# Fitting an antibody to a Vibrio head-tail connector protein

This site on the Vibrio head-tail connector protein poses a mixed chemical problem. Methionine, leucine and aromatic side chains lie among arginines, lysine and acidic residues, so a binder has to cover a greasy surface while accommodating both kinds of charge.

Target sequence: MIELSEIKLQCRIEIEDTYEDRYLEMLLKAAQSYIDTFLNQKVRWDGSTGDIPLYHDIKLAVLMLIGHWYENREATTAINLKEVPLATNCLLEQYRVIQTGYLRDSV

Starting antibody Fv: VH: EVQLVESGGGLVQPGGSLRLSCAASGFTIRRSAIHWVRQAPGKGLEWVGWIIVNIGFADYADSVKGRFTISADTSKNTAYLQMNSLRAEDTAVYYCARYRSEDDYWGQGTLVTVSS VL: DIQMTQSPSSLSASVGDRVTITCRASQDVNYLLAWYQQKPGKAPKLLIYSADKLESGVPSRFSGSGSGTDFTLTISSLQPEDFATYYCQQEYETPYTFGQGTKVEIK

Predicted complex (target, then binder):
């Protein structure tokens, strides 16, 4: 569903460069886990099991996350899952399922 | 020279705790996925868990989830495996490894024995 | 969890023999499969990643093939240093399970 070549394009890595293939696949799994948790529902990452399809907005969010995490390898401070780009969360918000014990009457 | 060195293994009673260290040299762990893999005496390999260091994402095998925690300290270039509520079946040589194309490296392991 | 089943559990072979080891996954793992060699008292050593990609410094007599659920490690002409135990590992989803191992012994 999300191809390694698409991730490499996002990260500006040549398709023929395989040196980080295993690391990029691991970043993909982290992004998928983050998004499933953020949405409070399962995306159909490989087309079979899940609550919602891999919409284009969700795919873009994955690529933005991986690109962000890959680009920040030189930073002096640790980048963790809490420091996700604002644009990523904006793309995801429309698919978010809210489960609380109380009704919400505003945004 | 790239090296991973495990330490902190030893004898511990059931229900006890132990922290293993995985010290890296020759590369920075910040841009790495560090895995823990164990091997019980005379048995095969069992994946324990991993951490993607720069984002703090970790995951675990079901057999250790809730009891083991993987963390890292980039200032010390070291990953850790905190093992709590140890059981006899946790007895194994514990390896840390960096999974990466071309530069896959494993430590030599540290033995953990859980026995009364 | 994805179960990985290796075949055979052990084999005896002579120097120069062609050796084939298979690994079957309980579900589709795409190409995300690695092969390791382990000698007694030593850490495992990566041979093949992404099903068919040879790790740097590994002799070309080693090759991997397959995708989905069925994978093969082949040693085209067995050498004295190849007597070891071999493991497959899927890297498709956590827990990243190993096969039970295949011991290659001298005949």
């Amino acid at each position: 569903m999300i191809e390694l070549s698409e991730i490499k394009l996002q990260c500006r890595i040549e398709i023929e460069d395989t040196y980080e293939d295993r690391y990029l696949e691991m970043l993909l799994k982290a992004a998928q886990s983050y998004i499933d948790t953020f949405l409070n529902q399962k995306v159909r990452w490989d087309g079979s099991t899940g609550d919602i399809p891999l919409y284009h907005d969700i795919k873009l969010a994955v690529l933005m996350l991986i690109g962000h995490w890959y680009e920040n390898r030189e930073a002096t401070t640790a980048i963790n899952l809490k420091e996700v780009p604002l644009a990523t969360n904006c793309l995801l918000e429309q698919y978010r399922v809210i489960q609380t014990g109380y009704l919400r009457d505003s945004v | 020279e790239v090296q991973l060195v495990e330490s902190g293994g030893g004898l511990v009673q059931p229900g006890g705790s132990l922290r293993l260290s995985c010290a890296a040299s020759g590369f920075t762990i910040r841009r790495s996925a560090i895995h823990w893999v164990r091997q019980a005496p005379g048995k095969g390999l069992e994946w324990v868990g991993w951490i993607i260091v720069n984002i703090g994402f970790a995951d675990y095998a079901d057999s250790v989830k809730g009891r083991f925690t993987i963390s890292a300290d980039t200032s010390k270039n070291t990953a850790y495996l905190q093992m709590n509520s140890l059981r006899a079946e946790d007895t194994a040589v514990y390896y840390c490894a960096r999974y990466r194309s071309e530069d896959d490296y494993w430590g030599q392991g540290t033995l953990v024995t859980v026995s009364s | 969890d994805i179960q990985m089943t290796q075949s055979p559990s052990s084999l005896s072979a002579s120097v120069g023999d062609r050796v084939t080891i298979t690994c079957r996954a309980s579900q589709d793992v795409n190409y995300l499969l690695a092969w390791y060699q382990q000698k007694p008292g030593k850490a495992p050593k990566l041979l093949i990643y992404s099903a068919d990609k040879l790790e740097s410094g590994v002799p070309s007599r080693f090759s991997g093939s397959g995708s989905g659920t069925d994978f093969t490690l082949t040693i085209s002409s067995l050498q004295p240093e190849d007597f070891a135990t071999y493991y497959c590992q899927q890297e498709y989803e956590t827990p990243y399970t190993f096969g039970q191992g295949t011991k290659v012994e001298i005949k």

All structures and outcomes here are computed from predictions of the interface, not measured. Numbering runs sequentially along each chain rather than following an antibody scheme. Each mutant is made from, and compared with, the best design so far.

## The heavy-chain loops around target Tyr23 and Met26

The heavy-chain Ile52Phe and Tyr99Lys mutant is predicted to lose much of its affinity. Originally, Ile52 in CDR-H2 rests against target Met26 and Leu27, and Tyr99 in CDR-H3 against target Arg22 and Met26. Extra bulk or charge may disturb this patch, but the mutant cannot be placed reliably.

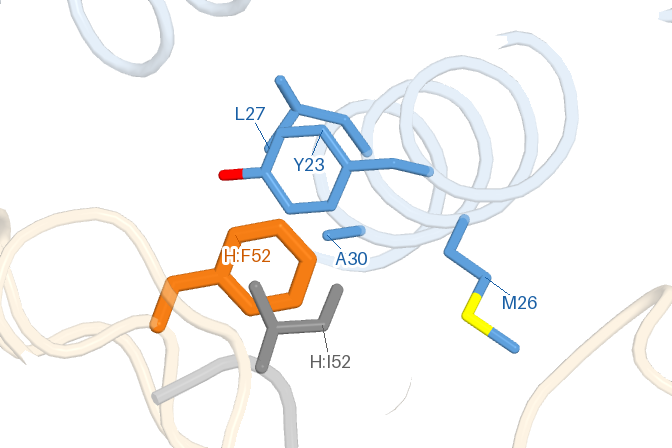
Heavy-chain Ile52Phe near target Met26 and Leu27, with the old side chain gray, the new one orange and target residues blue. These views use one predicted model apiece and draw its polar contacts as dashes; the text goes by what most predictions agree on, which may be fewer bonds.

With heavy-chain Asn54Asp, Ile55Met and Asp104Glu, the antibody is expected to bind far less strongly. Asn54 normally hydrogen-bonds to target Tyr23 and the Trp69 backbone, Ile55 leans on that tryptophan, and Asp104 pairs with target Arg22. Aspartate lacks asparagine's hydrogen-bond donor, a possible cause, though the new contacts are uncertain.

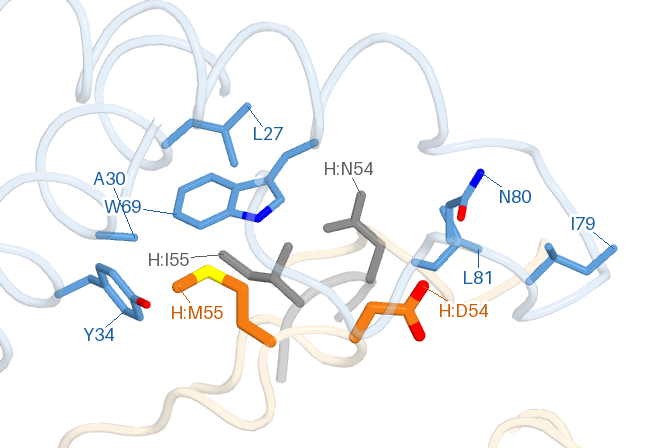
Heavy-chain Asn54Asp and Ile55Met near target Trp69 and Leu81.

For predicted binding, heavy-chain Ile52Thr with Tyr99Met is harmful. Threonine offers less hydrocarbon to target Met26 and Leu27, but no dependable structure emerges, and neither swap can be blamed alone.

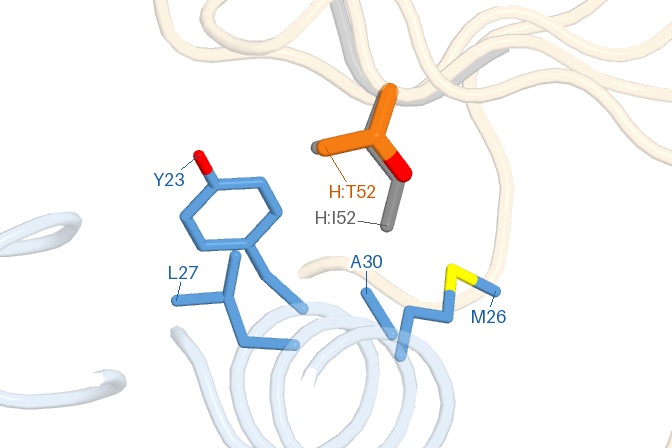
Heavy-chain Ile52Thr, overlaid on the earlier design's pose, near target Met26 and Leu27.

Heavy-chain Ser32Arg with Tyr99Phe gives far lower modelled affinity than the best design so far. Ser32 in CDR-H1 only grazes target Tyr23, and a long arginine might not fit there. The binding geometry is again unresolved.

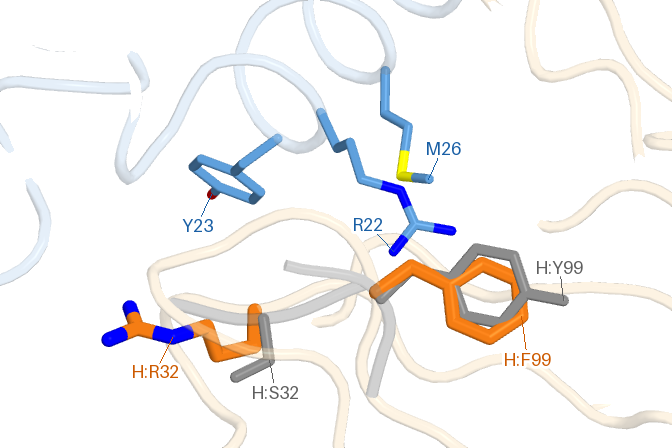
Heavy-chain Ser32Arg and Tyr99Phe, overlaid on the earlier design's pose, near target Arg22, Tyr23 and Met26.

Predicted affinity after heavy-chain Asn54His and Arg100Asp is improved. His54 keeps the asparagine's hydrogen bonds and lays its ring against target Arg73 and Leu81. Position 100 trades a salt bridge with target Glu20 for contact with target Tyr23 and Met26, including a backbone hydrogen bond to the tyrosine. CDR-H1 gains bonds to the target's Arg73–Ala75 loop, although heavy-chain Asp104 loses its salt bridge. A closer fit plausibly explains the gain, and both swaps carry forward.

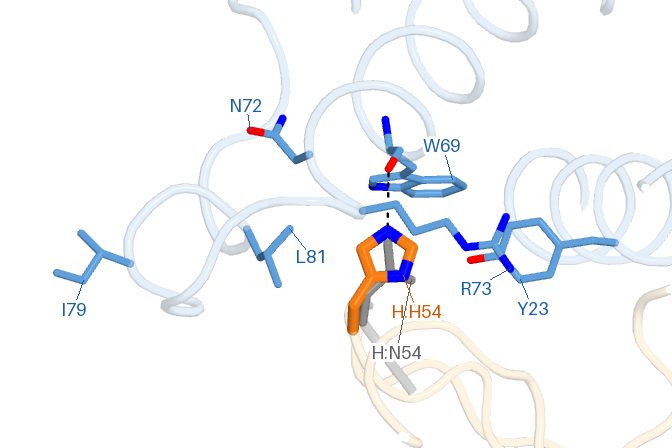
Heavy-chain Asn54His among target Tyr23, Trp69, Arg73 and Leu81.

## CDR-H3 and the light-chain edge

The mutant combining heavy-chain Asp100Glu with light-chain Leu32Ser and Tyr49Lys loses predicted affinity. The longer Glu100 reaches target Arg73 but leaves target Tyr23 and Met26. Ser32 hydrogen-bonds to target Glu25, where leucine packed, while Lys49 nearly loses the tyrosine's contact with target Arg22. The new polar bonds apparently do not repay the lost packing.

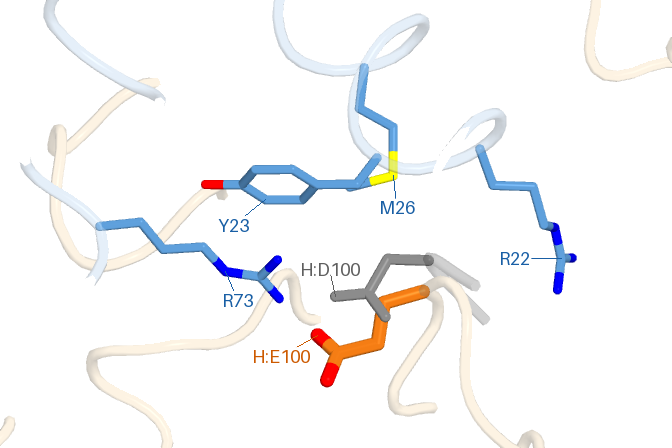
Heavy-chain Asp100Glu near target Tyr23, Met26 and Arg73.

Given heavy-chain Asp103Glu, the antibody is expected to bind about as strongly. Aspartate only brushes target Tyr19 and glutamate finds no lasting partner, so little seems at stake. Like other neutral swaps, it is not kept.

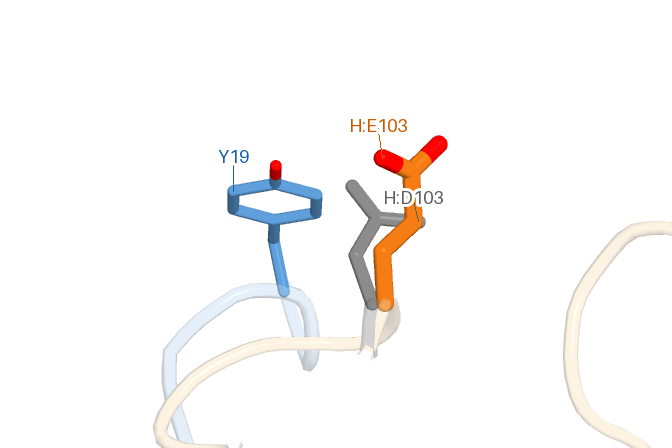
Heavy-chain Asp103Glu beside target Tyr19.

Light-chain Leu32Tyr in CDR-L1 is harmful to computed binding. Leucine touches target Glu25, whereas tyrosine rests on target Lys29. Heavy-chain backbone hydrogen bonds to target Tyr23 and Arg73 also disappear, suggesting that the larger ring shifts the whole antibody.

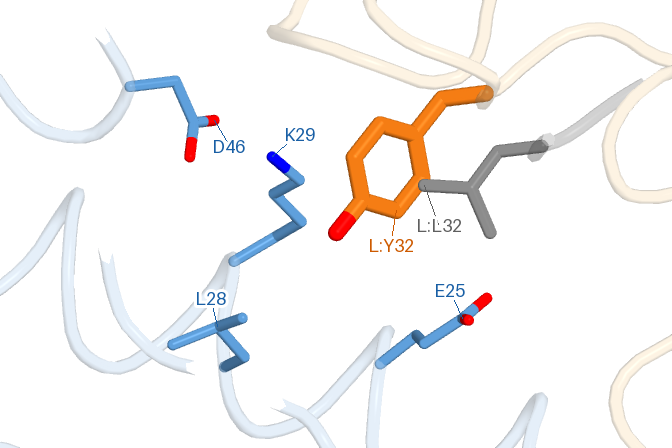
Light-chain Leu32Tyr near target Glu25 and Lys29.

Heavy-chain Tyr99Phe alone has predicted affinity similar to the best design so far. It loses contact with target Met26 but retains its packing and backbone hydrogen bond with target Arg22. The hydroxyl looks dispensable, which casts suspicion on heavy-chain Ser32Arg in the earlier pair, though the background differed.

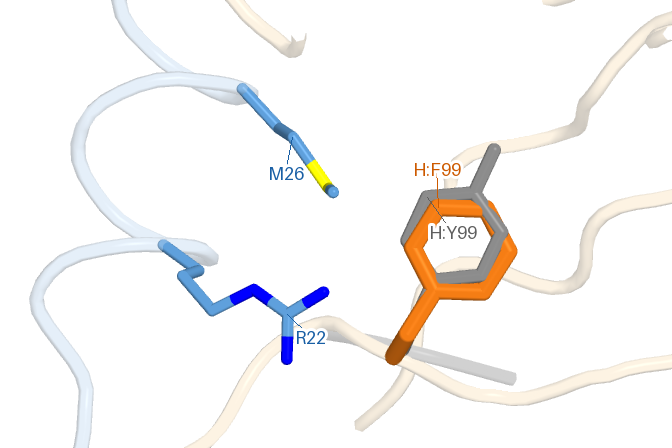
Heavy-chain Tyr99Phe beside target Arg22 and Met26.

Modelled affinity after light-chain Tyr92Asp in CDR-L3 is essentially unchanged. The backbone hydrogen bond to target Lys29 survives and a salt bridge joins it. However, a hydrogen bond to target Asp46 gives way to neighbouring negative charges, so the effects may cancel.

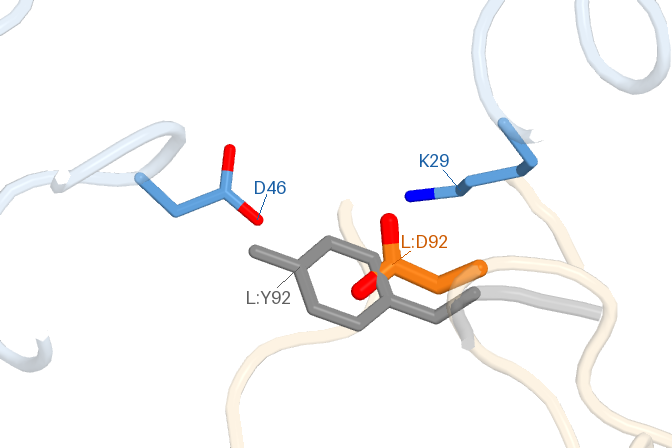
Light-chain Tyr92Asp near target Lys29 and Asp46.

The mutant with heavy-chain Ser32Val and Ile55Thr plus light-chain Tyr31Arg loses predicted affinity sharply. Val32 still skims target Tyr23 and Thr55 still meets target Trp69, but Arg31 drops the tyrosine's hydrogen bond to target Glu25. CDR-H3 also loses backbone bonds to target Arg22 and Tyr23 while heavy-chain Ser101 finds new partners, hinting at a displaced loop.

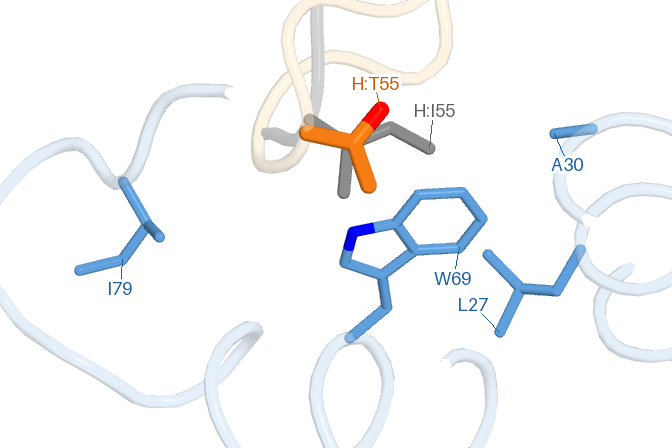
Heavy-chain Ile55Thr near target Leu27 and Trp69.

## CDR-H1 and the target's Arg73 loop

Computed affinity after heavy-chain Arg31Glu, Tyr99Met and Glu102Gly is improved. All three positions keep their backbone hydrogen bonds, to target Arg73, Arg22 and Tyr19 respectively. Glu31 forfeits a salt bridge and sits near the like-charged target Glu74, while Met99 and Gly102 shed side-chain contacts. The benefit may be indirect, since heavy-chain Asp100 now pairs with target Arg73 and heavy-chain Asp104 regains target Arg22. All three swaps carry forward, their separate effects unknown.

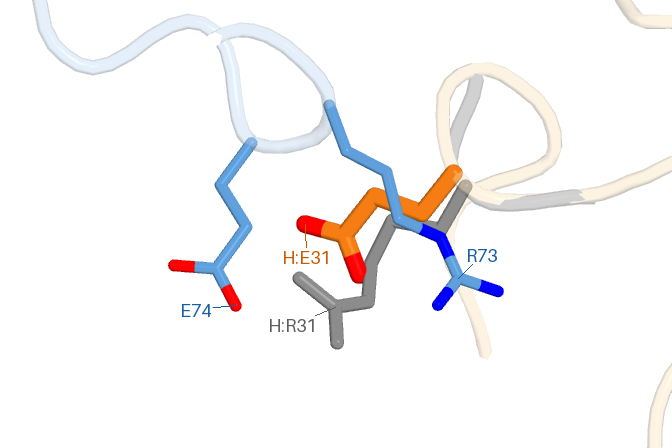
Heavy-chain Arg31Glu beside target Arg73 and Glu74.

For predicted binding, heavy-chain Ala33Tyr is very harmful. The ring presses on target Tyr23 and Met26, which alanine hardly reaches, but heavy-chain Asp100 loses its backbone bond to that tyrosine. Bulk here probably wedges the surfaces apart.

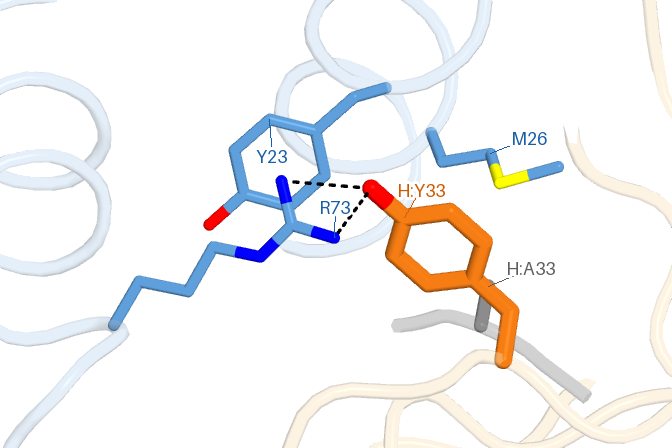
Heavy-chain Ala33Tyr near target Tyr23, Met26 and Arg73.

With heavy-chain Arg30Gln, the antibody is expected to bind about as well. Arginine hydrogen-bonds to the target backbone at Asn72 and Arg73, and glutamine does so at Arg73 and Ala75. A neutral donor seems sufficient, even though heavy-chain Asp100 loses its salt bridge.

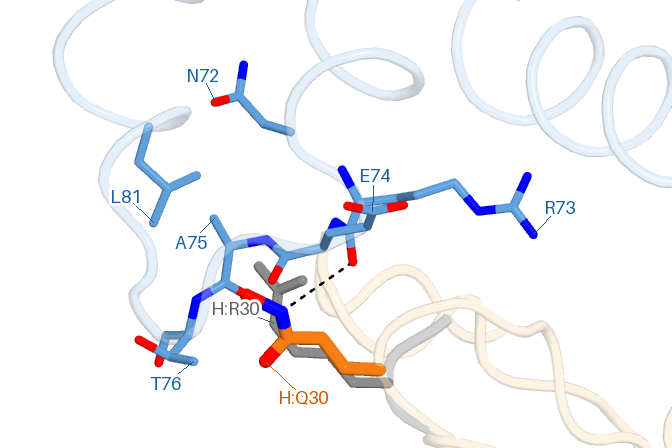
Heavy-chain Arg30Gln along target Asn72, Arg73 and Ala75.

## Along the target helix from Arg22 to Ser33

Light-chain Tyr49Leu gives higher predicted affinity than the best design so far, and is kept. Either side chain at this framework position lies against target Arg22. Elsewhere, heavy-chain Arg30 and Ser101 gain hydrogen bonds to the target's Ala75 backbone and Tyr19, while CDR-L1 releases target Glu25. The smaller leucine may let the antibody settle more favorably.

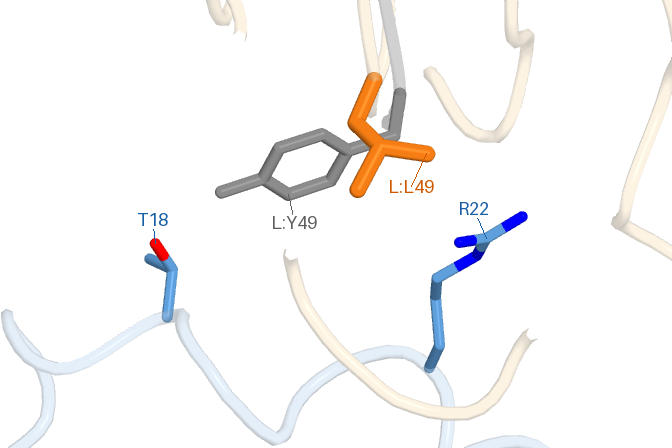
Light-chain Tyr49Leu near target Thr18 and Arg22.

The heavy-chain Asp100Gly mutant loses modelled affinity. Glycine preserves the backbone bond to target Tyr23 but cannot pack against target Tyr23 and Met26 or pair with target Arg73. The aspartate side chain therefore appears useful, although added loop flexibility could also contribute.

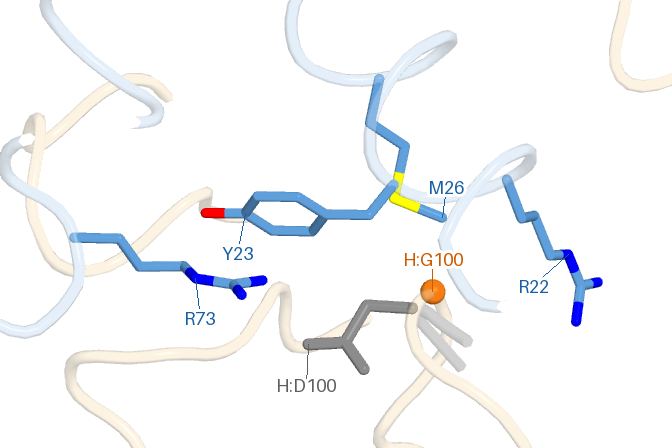
Heavy-chain Asp100Gly near target Tyr23, Met26 and Arg73.

Carrying light-chain Glu93Asp, the antibody is predicted to bind about as strongly. Aspartate forms a salt bridge with target Lys29, which glutamate scarcely contacts. At the edge of an interface, such a pair may only repay the cost of shedding water.

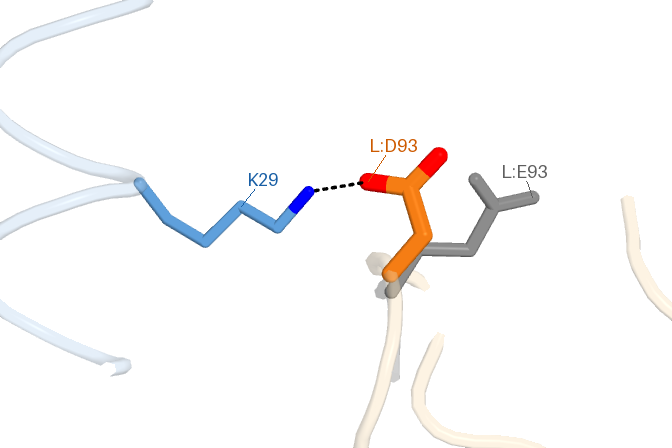
Light-chain Glu93Asp beside target Lys29.

Together, heavy-chain Glu31Arg, Phe57His and Ala58Ile are harmful to computed binding. Arg31 restores the salt bridge with target Glu74, while His57 keeps target Ala30 but loses target Ser33. Position 58 has no stable target contact either way. Heavy-chain Trp50 and Ile52 also lose some packing, so a loosened CDR-H2 is a plausible cause.

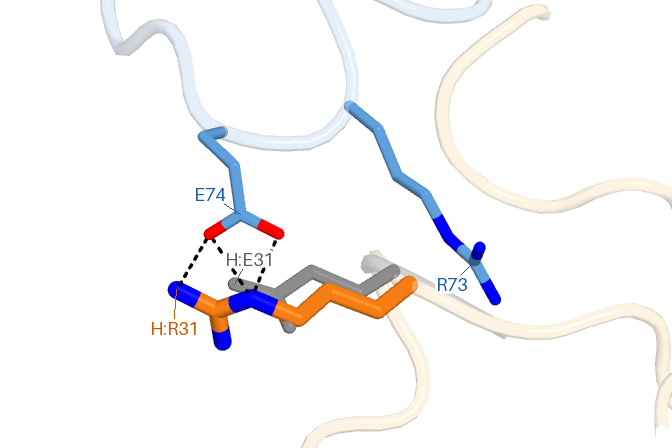
Heavy-chain Glu31Arg beside target Arg73 and Glu74.

## The whole interface

The best design overall carries heavy-chain Arg31Glu, Asn54His, Tyr99Met, Arg100Asp and Glu102Gly, plus light-chain Tyr49Leu. It is predicted to bind far better than the starting antibody, with moderate confidence in the modelled interface.

Final sequence: VH: EVQLVESGGGLVQPGGSLRLSCAASGFTIRESAIHWVRQAPGKGLEWVGWIIVHIGFADYADSVKGRFTISADTSKNTAYLQMNSLRAEDTAVYYCARMDSGDDYWGQGTLVTVSS VL: DIQMTQSPSSLSASVGDRVTITCRASQDVNYLLAWYQQKPGKAPKLLILSADKLESGVPSRFSGSGSGTDFTLTISSLQPEDFATYYCQQEYETPYTFGQGTKVEIK

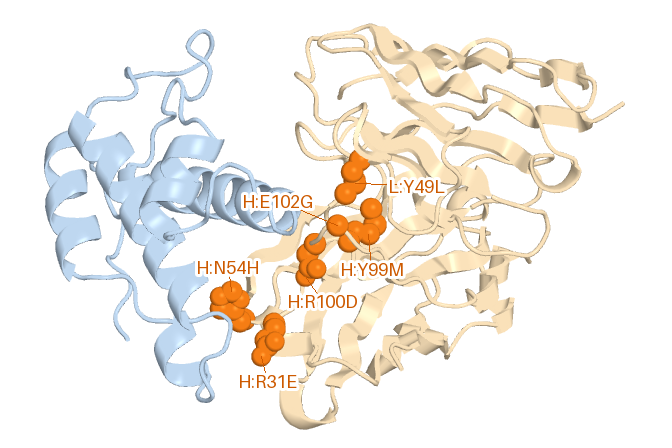
The final complex, with the target pale blue, the binder pale orange and side chains that differ from the start as orange spheres.

The predictions favor hydrophobic cover over target Met26, Leu27 and Ala30, supplied by heavy-chain Trp50, Ile52 and Phe57, with small residues at heavy-chain 32 and 33. Around target Tyr23 and Arg73, they favor a hydrogen-bonding ring at heavy-chain 54 together with a short acid at heavy-chain 100. Target Arg22 is held by acids at heavy-chain 104 and light-chain 91, with leucine preferred to tyrosine at light-chain 49. Heavy-chain 30 can offer the target backbone either a charged or a neutral donor.

The changes to avoid are added bulk at heavy-chain 33 or light-chain 32, and those that break the backbone bond between CDR-H3 and target Tyr23. Extra salt bridges to target Lys29 bring no clear predicted gain, so preserving the central fit comes first.